# Designing a nanobody against the RuvB helicase

A protein surface that mixes charged and nonpolar side chains poses a chemical problem: covering the nonpolar groups is favorable, but stripping water from the charges beside them is costly. The mostly helical site considered here, on the bacterial ATP-dependent DNA helicase RuvB, is such a surface.

The target sequence is: MITVSIKDEYAEILSNFGNLESAIDLALKRYTIEQITTKIAGLKQKNLNYQNKYKTDYFTFCQKIQQDETFINYIETKVEKLWEIDLSDWEFSYQGIIDWTVKLQTILLV

The starting binder, a nanobody of 118 residues, is: QVQLVESGGGLVQPGGSLRLSCAASGFTVSNYLITWVRQAPGKGPEWIAVIYRPRARIRTDSTKGRFTISRDNAKNTLYLQMTSLKPEDTALYYCAKFGAGRKEFDYRGPGTQVTVSS

Predicted starting complex, target first:
């Protein structure tokens, strides 16, 4: 458990609406859900952008770059010379959607 | 603290070999895209090798077949094995790391000088 200070103005106003601790807990839960949801939406958009750029989904792209040197040559020459940088960012986004969805599920159960 | 420290450079005759090391601390090398870059006097930086997850690749045609990149995860270290060295390989060689979800280097080492001369 960690302790943080709250500005007196918020504490006074929130105390007029009942139990202060409950109001703060609800506000934190709502804010946390909003931040996670916004993060997931951004990561989903980035994943879609890479799918459009490479004309395939993440899983298929990963299989092709492991198995098909001709595909790699095509990507490197016709789509993006620095495709490994894109892959790193794409994987971060794809895995990030999964990880943040788990965090969202956790917060919804609190 | 994230740190990259290169070693293994020096003076070598044409046709010789060197193995450069890039010792990393503060992060696990297998989780990130790491590259070797060289910068010769009067030239821009040149990405010569990259290693990330499924593949290690030499990126420059002039070094393909002569240079090999590898990784030792237990030592948290990358290597650049260089053979059949030529005077045009003379450069400062450094390793650089990309951050997760970023398209630019977040850390690089100070580099190790390789000089190929008779």
């Amino acid at each position: 458990m960690i302790t943080v200070s709250i500005k007196d103005e918020y504490a006074e106003i929130l105390s007029n609406f009942g139990n202060l601790e409950s109001a703060i807990d609800l506000a934190l839960k709502r804010y946390t859900i909003e931040q996670i949801t916004t993060k997931i939406a951004g990561l989903k958009q980035k994943n879609l952008n890479y799918q459009n750029k490479y004309k395939t989904d993440y899983f298929t792209f990963c299989q092709k770059i492991q198995q098909d040197e001709t595909f790699i040559n095509y990507i490197e020459t016709k789509v993006e010379k620095l495709w490994e940088i894109d892959l790193s960012d794409w994987e971060f986004s794809y895995q990030g959607i999964i990880d943040w969805t788990v965090k969202l599920q956790t917060i919804l159960l609190v | 603290q994230v740190q990259l420290v290169e070693s293994g450079g020096g003076l070598v005759q044409p046709g010789g070999s060197l193995r450069l090391s890039c010792a990393a601390s503060g992060f696990t090398v297998s989780n990130y895209l790491i590259t070797w870059v060289r910068q010769a006097p009067g030239k821009g930086p040149e990405w010569i090798a990259v290693i990330y997850r499924p593949r290690a690749r030499i990126r420059t045609d002039s070094t393909k077949g002569r240079f090999t990149i590898s990784r030792d995860n237990a030592k948290n270290t990358l290597y650049l094995q260089m053979t059949s060295l030529k005077p045009e390989d003379t450069a400062l060689y450094y390793c650089a790391k990309f951050g997760a979800g970023r398209k630019e280097f977040d850390y690089r080492g100070p580099g190790t000088q390789v000089t190929v001369s008779s």

All structures and binding effects below are computed, and experiments might show something different. Residues are numbered sequentially along each chain, not by an antibody scheme, and the nanobody's three binding loops are called CDR1, CDR2 and CDR3. Each step mutates the parent sequence, meaning the best binder so far. The first parent has no reliably predicted position on the target.

Step 1. In this model, Arg59Lys appears to leave the nanobody better at binding the target. A defined complex emerges, in which Lys59 of CDR2 forms salt bridges with target Glu76 and Glu84, hydrogen-bonds with target Lys81 and rests against target Leu82. Arginine is also positive, so the advantage presumably lies in how lysine's smaller charged group fits here. The variant becomes the parent sequence.

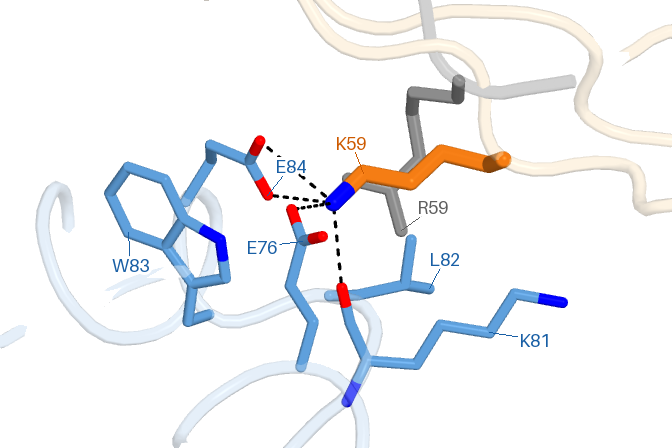
Arg59Lys is shown near target Glu76, Lys81 and Glu84, with the old side chain gray, the new one orange and target residues blue. Dashes in these pictures mark polar contacts in a single prediction; the description keeps to bonds found in a majority of the models.

Step 2. The binder is altered by Arg55Tyr/Lys59Ile, and its predicted grip is loosened. In CDR2, Arg55 pairs with target Glu69 and hydrogen-bonds to the backbone of target Ile65 and Gln66. Tyrosine packs in the same area and bonds to Gln66, but offers no charge. Ile59 keeps only the contact with target Leu82, while binder Arg57 switches from target Glu69 to Glu84. The net loss of salt bridges probably explains the result, and the parent is retained.

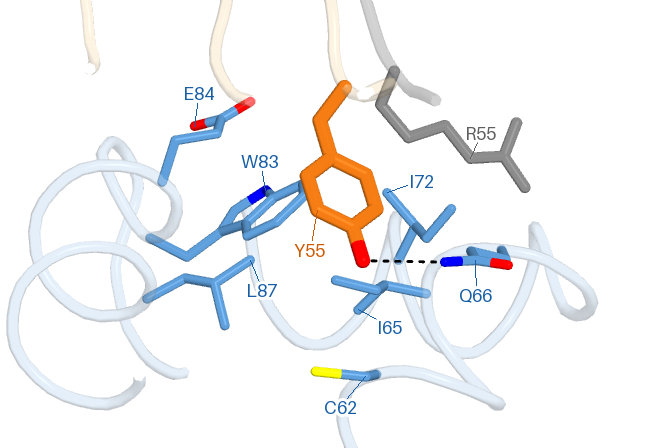
Arg55Tyr is shown among target Ile65, Gln66, Trp83 and Leu87.

Step 3. In predicted binding, the Tyr52Val/Gly101Lys variant is severely impaired, with no dependable placement on the target. In the parent, Tyr52 of CDR2 lies against target Glu84, Leu87 and Ser88 and bonds to Glu91, while the backbone of Gly101 in CDR3 bonds to target Ser88. Valine may fit poorly, or lysine may crowd a close approach, but the two effects cannot be separated. Neither mutation is kept.

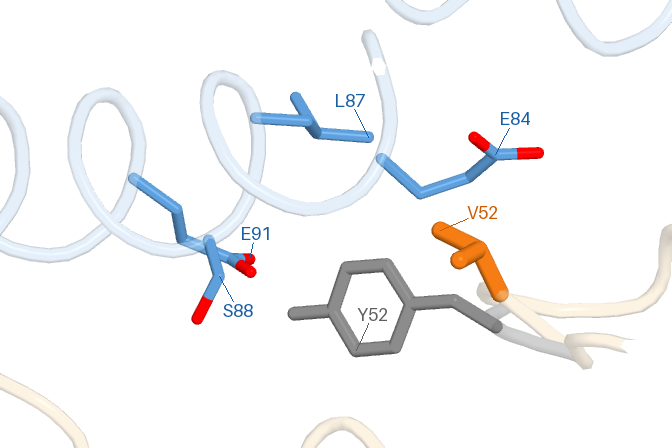
Tyr52Val is shown beside target Glu84, Leu87, Ser88 and Glu91.

Step 4. The short version for Lys59Asn/Gly101Met/Arg102Gln: much worse predicted binding. Again no credible complex forms. Neutral asparagine cannot reproduce the salt bridges of Lys59, and methionine adds bulk where Gly101 approaches target Ser88. Binder Arg102 only grazes target Ile85, although its charge could matter near an acidic surface. Any of the three may contribute, and the parent stands.

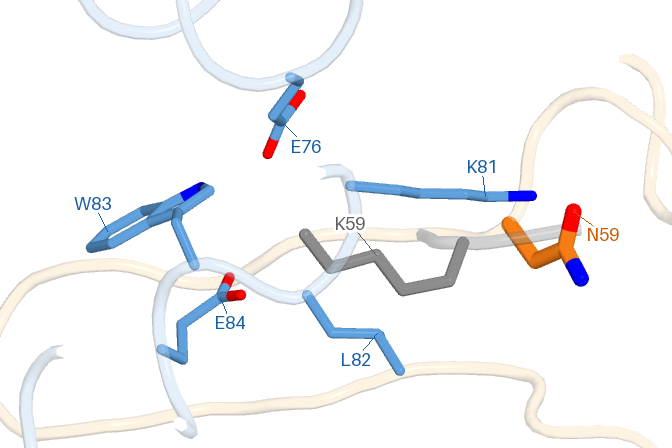
Lys59Asn is laid onto the parent's pose near target Glu76, Lys81 and Glu84.

Step 5. In this model, Tyr52Asn/Pro54Leu appears to leave the nanobody far better at binding. Pro54 of CDR2 has no stable contact, whereas leucine packs against target Cys62, Ile65 and Gln66. Asn52 gives up the tyrosine's packing and hydrogen bond and merely brushes the surface. Binder Arg53 gains a hydrogen bond to target Tyr58, while binder Lys103 loses a salt bridge to target Asp86. New nonpolar burial is a plausible source of the gain, perhaps helped by the smaller residue at 52, though neither mutation is tested alone. Both enter the parent sequence.

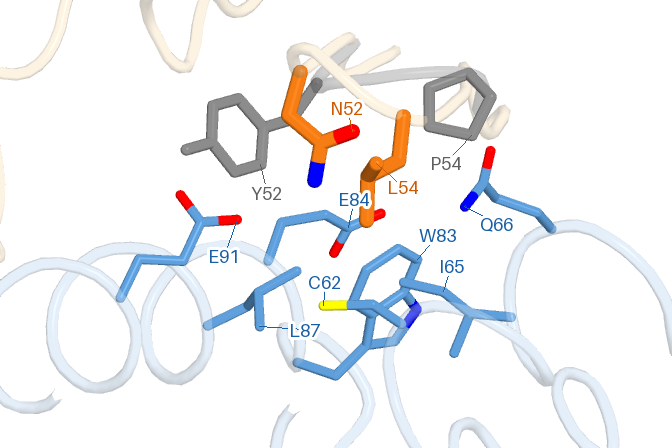
Tyr52Asn/Pro54Leu is shown with target Cys62, Ile65, Gln66, Trp83 and Leu87.

Step 6. The binder is altered by Val50His/Phe98Tyr/Gly99Asp, and its modelled grip is tightened. In CDR3, Phe98 touches only target Ile85; tyrosine keeps that contact, extends to target Ser88 and hydrogen-bonds to target Asp89. His50 of CDR2 lies against target Glu84 as valine did, and Asp99 makes no lasting contact. Nearby, binder Ala100 settles onto Ser88 as Gly101 loses its bond there. The added hydroxyl is an attractive explanation, but the gain belongs to all three mutations together, and all are carried forward.

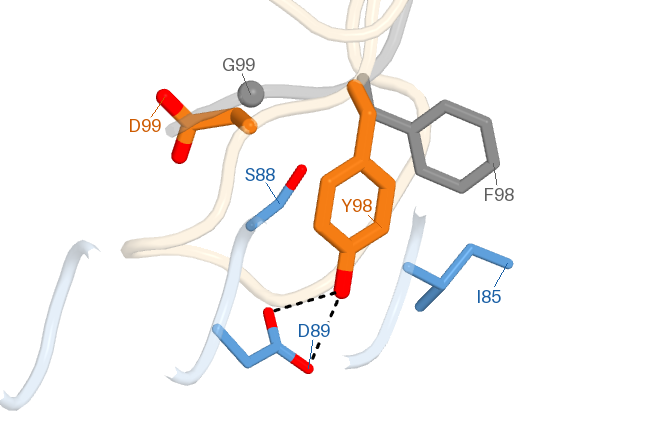
Phe98Tyr/Gly99Asp is shown beside target Ile85, Ser88 and Asp89.

Step 7. In computed binding, the Asn52Tyr/Lys59Arg variant is greatly impaired. Tyr52 recovers its hydrogen bond to target Glu91, but binder Leu54 comes away from target Cys62, Ile65 and Gln66. Arg59 makes neither of lysine's salt bridges and simply leans on target Leu82. One reading is that a large ring at 52 prevents Leu54 from seating, although the arginine may share responsibility. Both reversions are discarded.

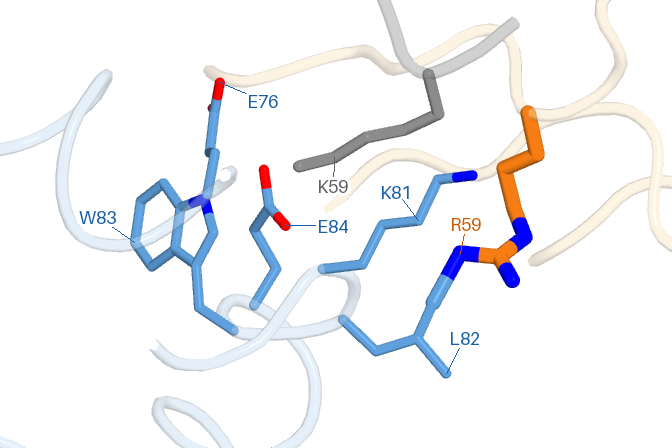
Lys59Arg is shown near target Glu76, Leu82 and Glu84.

Step 8. The short version for Leu33Arg/Arg57Tyr/Lys103Tyr: binding is predicted to be far weaker. The variant cannot be placed with confidence, so only the parent's contacts offer clues. Leu33 of CDR1 packs against target Glu84 and Ile85, where a long, charged arginine may not fit. Arg57 of CDR2 bridges target Glu69 and Glu76, an ionic role that tyrosine cannot fill, and Lys103 of CDR3 lies against target Asp89. The parent is unchanged.

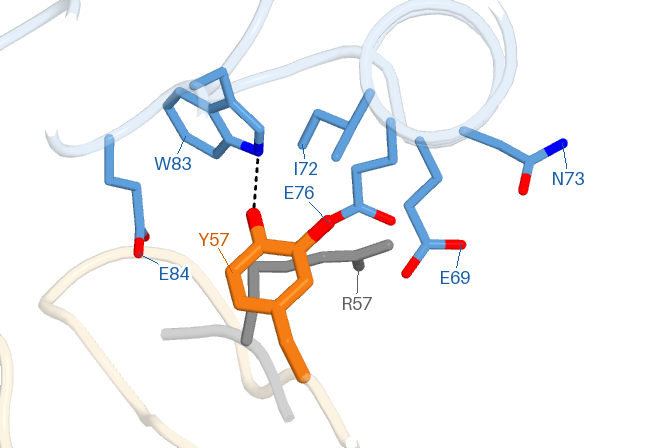
Arg57Tyr is shown among target Glu69, Ile72, Asn73 and Glu76.

Step 9. In this model, Lys59Val/Phe105Pro appears to leave the nanobody worse at binding. Valine touches target Lys81 but cannot pair with the two glutamates, and proline abandons the contact between Phe105 of CDR3 and target Ile85. Binder Arg57 also loses its bridge to target Glu69. New contacts, including a hydrogen bond from binder His50 to target Glu84, evidently do not compensate, and the variant is dropped.

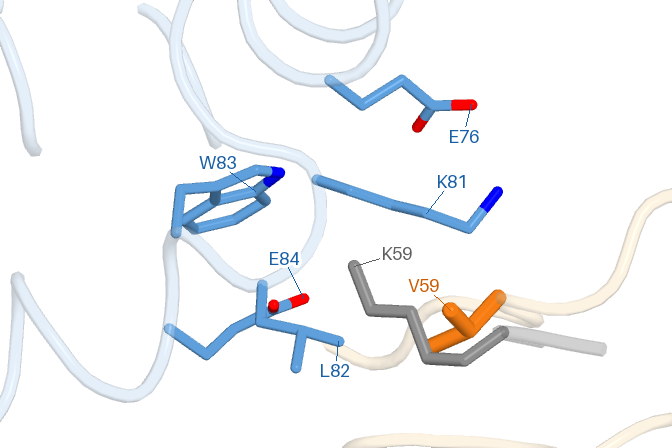
Lys59Val is shown near target Glu76, Lys81 and Glu84.

Step 10. The binder is altered by Arg55Lys/Lys59Arg, and its predicted hold is weakened. Both mutations preserve charge, and the salt bridges at both positions survive. Lys55, however, loses arginine's backbone hydrogen bond to target Ile65 and its packing against target Ile65 and Trp83. Arg59 sits close to the like charge of target Lys81. Side-chain shape therefore seems to matter as well as charge. The parent is kept.

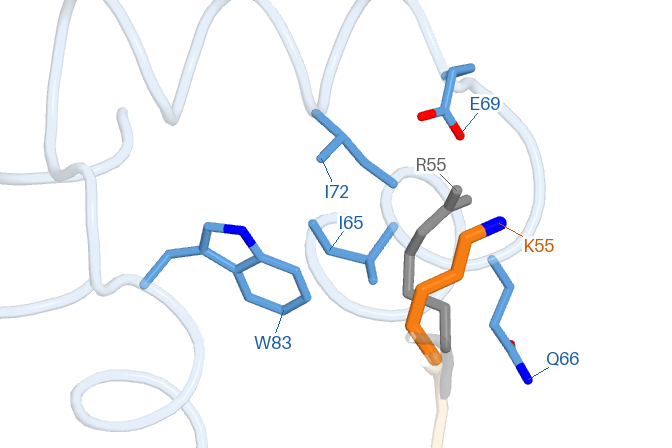
Arg55Lys is shown among target Ile65, Glu69, Ile72 and Trp83.

Step 11. In predicted binding, the Tyr98Arg variant is impaired. Arginine keeps the contact with target Ile85 but loses those with target Ser88 and Asp89, including the hydrogen bond. It forms no salt bridge with Asp89, a reminder that a nearby opposite charge does not guarantee pairing. This single mutation suggests that a rigid ring bearing a hydroxyl suits the position better, and Tyr98 stays.

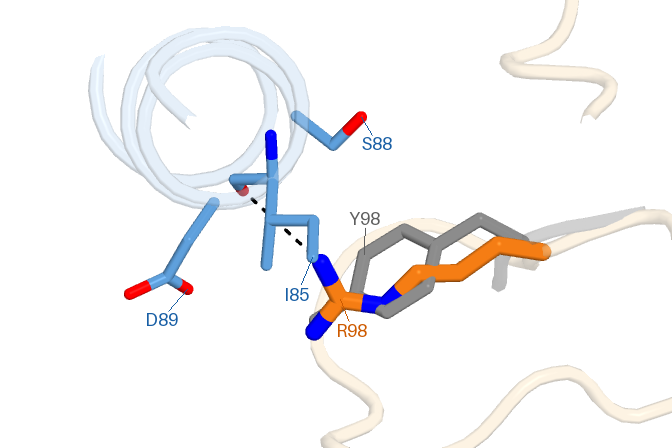
Tyr98Arg is shown beside target Ile85, Ser88 and Asp89.

Step 12. The short version for Phe105Tyr: no real change in predicted binding. The ring's contact with target Ile85 becomes marginal, and binder Leu54 loses touch with target Gln66. Unlike the hydroxyl at position 98, this one finds no partner on the target, which may be why it brings no benefit. The parent keeps Phe105.

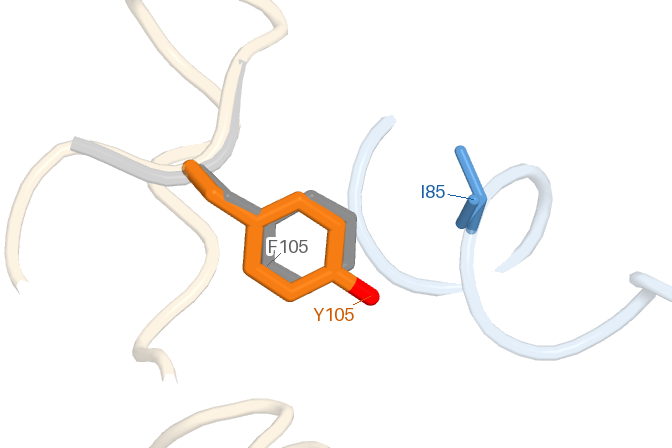
Phe105Tyr is shown next to target Ile85.

Step 13. In this model, Arg57Tyr/Lys59Tyr/Ala100Thr appears to leave the nanobody much worse at binding, and no reliable complex is found. The tyrosines remove two charges that together engage target Glu69, Glu76 and Glu84. Threonine adds a branch where Ala100 fits against target Ser88 and Phe92. Lost charge pairing is the likeliest cause, although crowding cannot be excluded. None of the mutations is retained.

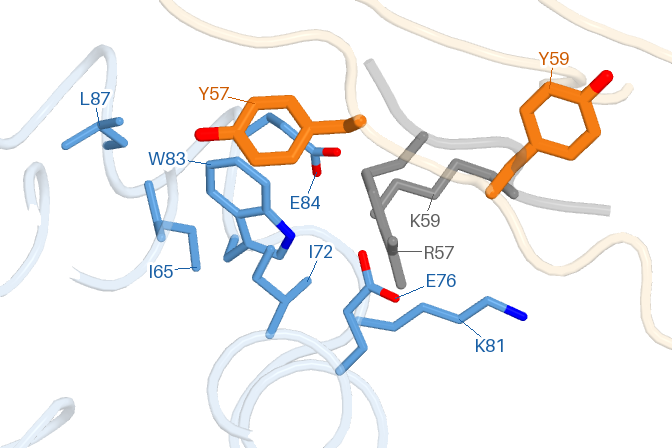
Arg57Tyr/Lys59Tyr is laid onto the parent's pose near target Ile72, Glu76, Trp83 and Glu84.

Step 14. The binder is altered by Lys59Arg/Lys103Phe, and its computed grip is loosened. Arg59 keeps lysine's salt bridges and hydrogen bond. Phe103 still rests on target Asp89 and removes a positive charge from the vicinity of target Lys46, which might be expected to help. The contacts do not explain the decline, and the parent remains.

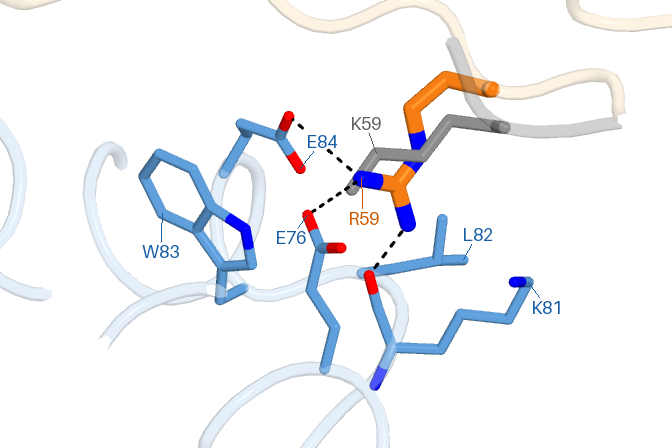
Lys59Arg is shown with target Glu76, Lys81, Trp83 and Glu84.

Step 15. In modelled binding, the His50Leu/Arg53Lys/Tyr98Thr variant is impaired. Leu50 maintains packing with target Glu84 and adds target Leu82. Lys53 preserves arginine's salt bridge to target Glu91 but not its hydrogen bond to target Tyr58. Thr98, apparently too short, keeps none of tyrosine's contacts. That loss echoes step 11, though it is not isolated here. The variant is set aside.

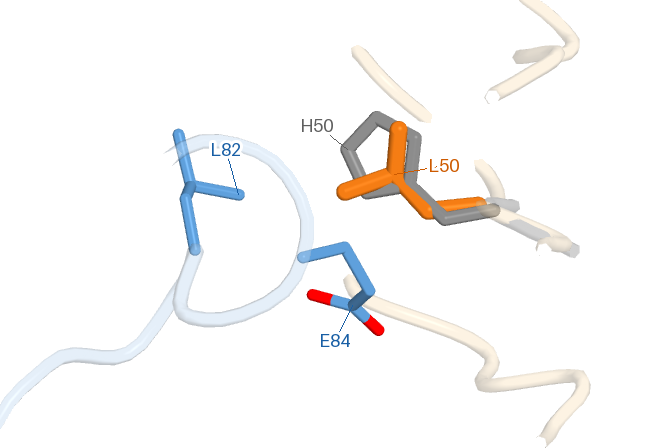
His50Leu is shown beside target Leu82 and Glu84.

Step 16. The short version for Leu54Val/Lys59Arg: binding is expected to be worse. Valine still meets target Cys62, Ile65 and Leu87, exchanging Gln66 for Trp83, and Arg59 retains lysine's polar contacts. These small differences do not clearly account for the result. Because arginine at 59 is already the poorer choice in step 1, the loss cannot be assigned to valine. The parent is retained.

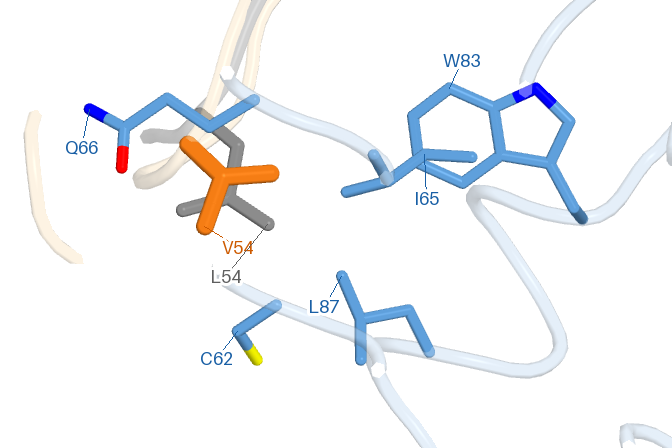
Leu54Val is shown among target Cys62, Ile65, Gln66, Trp83 and Leu87.

The best design is thus the parent established in step 6, carrying Val50His/Tyr52Asn/Pro54Leu/Arg59Lys/Phe98Tyr/Gly99Asp. It has a confidently modelled interface and is predicted to bind far better than the starting nanobody.

Its sequence is: QVQLVESGGGLVQPGGSLRLSCAASGFTVSNYLITWVRQAPGKGPEWIAHINRLRARIKTDSTKGRFTISRDNAKNTLYLQMTSLKPEDTALYYCAKYDAGRKEFDYRGPGTQVTVSS

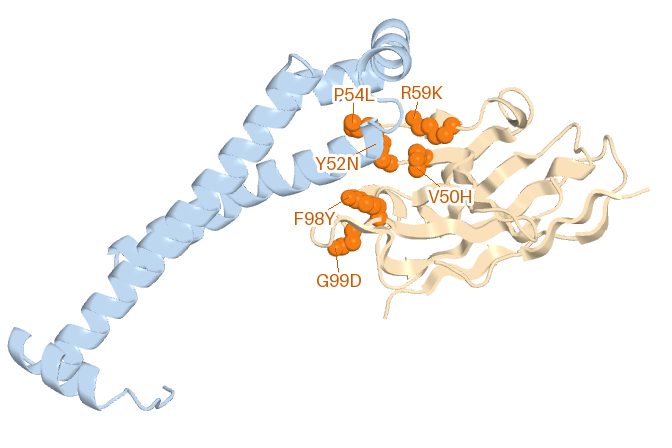
The final complex is shown with the target pale blue, the binder pale orange and the side chains that differ from the start as orange spheres.

For this target, the predictions favor a CDR2 that presents positive side chains to the exposed glutamates. Binder Arg53 pairs with target Glu91, Arg55 with Glu69, Arg57 with Glu69 and Glu76, and Lys59 with Glu76 and Glu84. Lysine is preferred to arginine at 59, whereas the support for the three arginines comes from combined mutations. The same loop does best with nonpolar Leu54 against target Cys62, Ile65 and Leu87, accompanied by the compact Asn52.

In CDR3, the predictions favor tyrosine at 98, which both packs along the target helix and bonds to its Asp89. Binder Leu33 and Phe105 cover target Ile85, while binder His50 meets target Glu84 and binder Ala100 meets target Phe92. The predictions argue against neutralizing the CDR2 charges or treating lysine and arginine as interchangeable and, less certainly, against restoring tyrosine at 52 beside Leu54 or replacing Gly101 with a long side chain.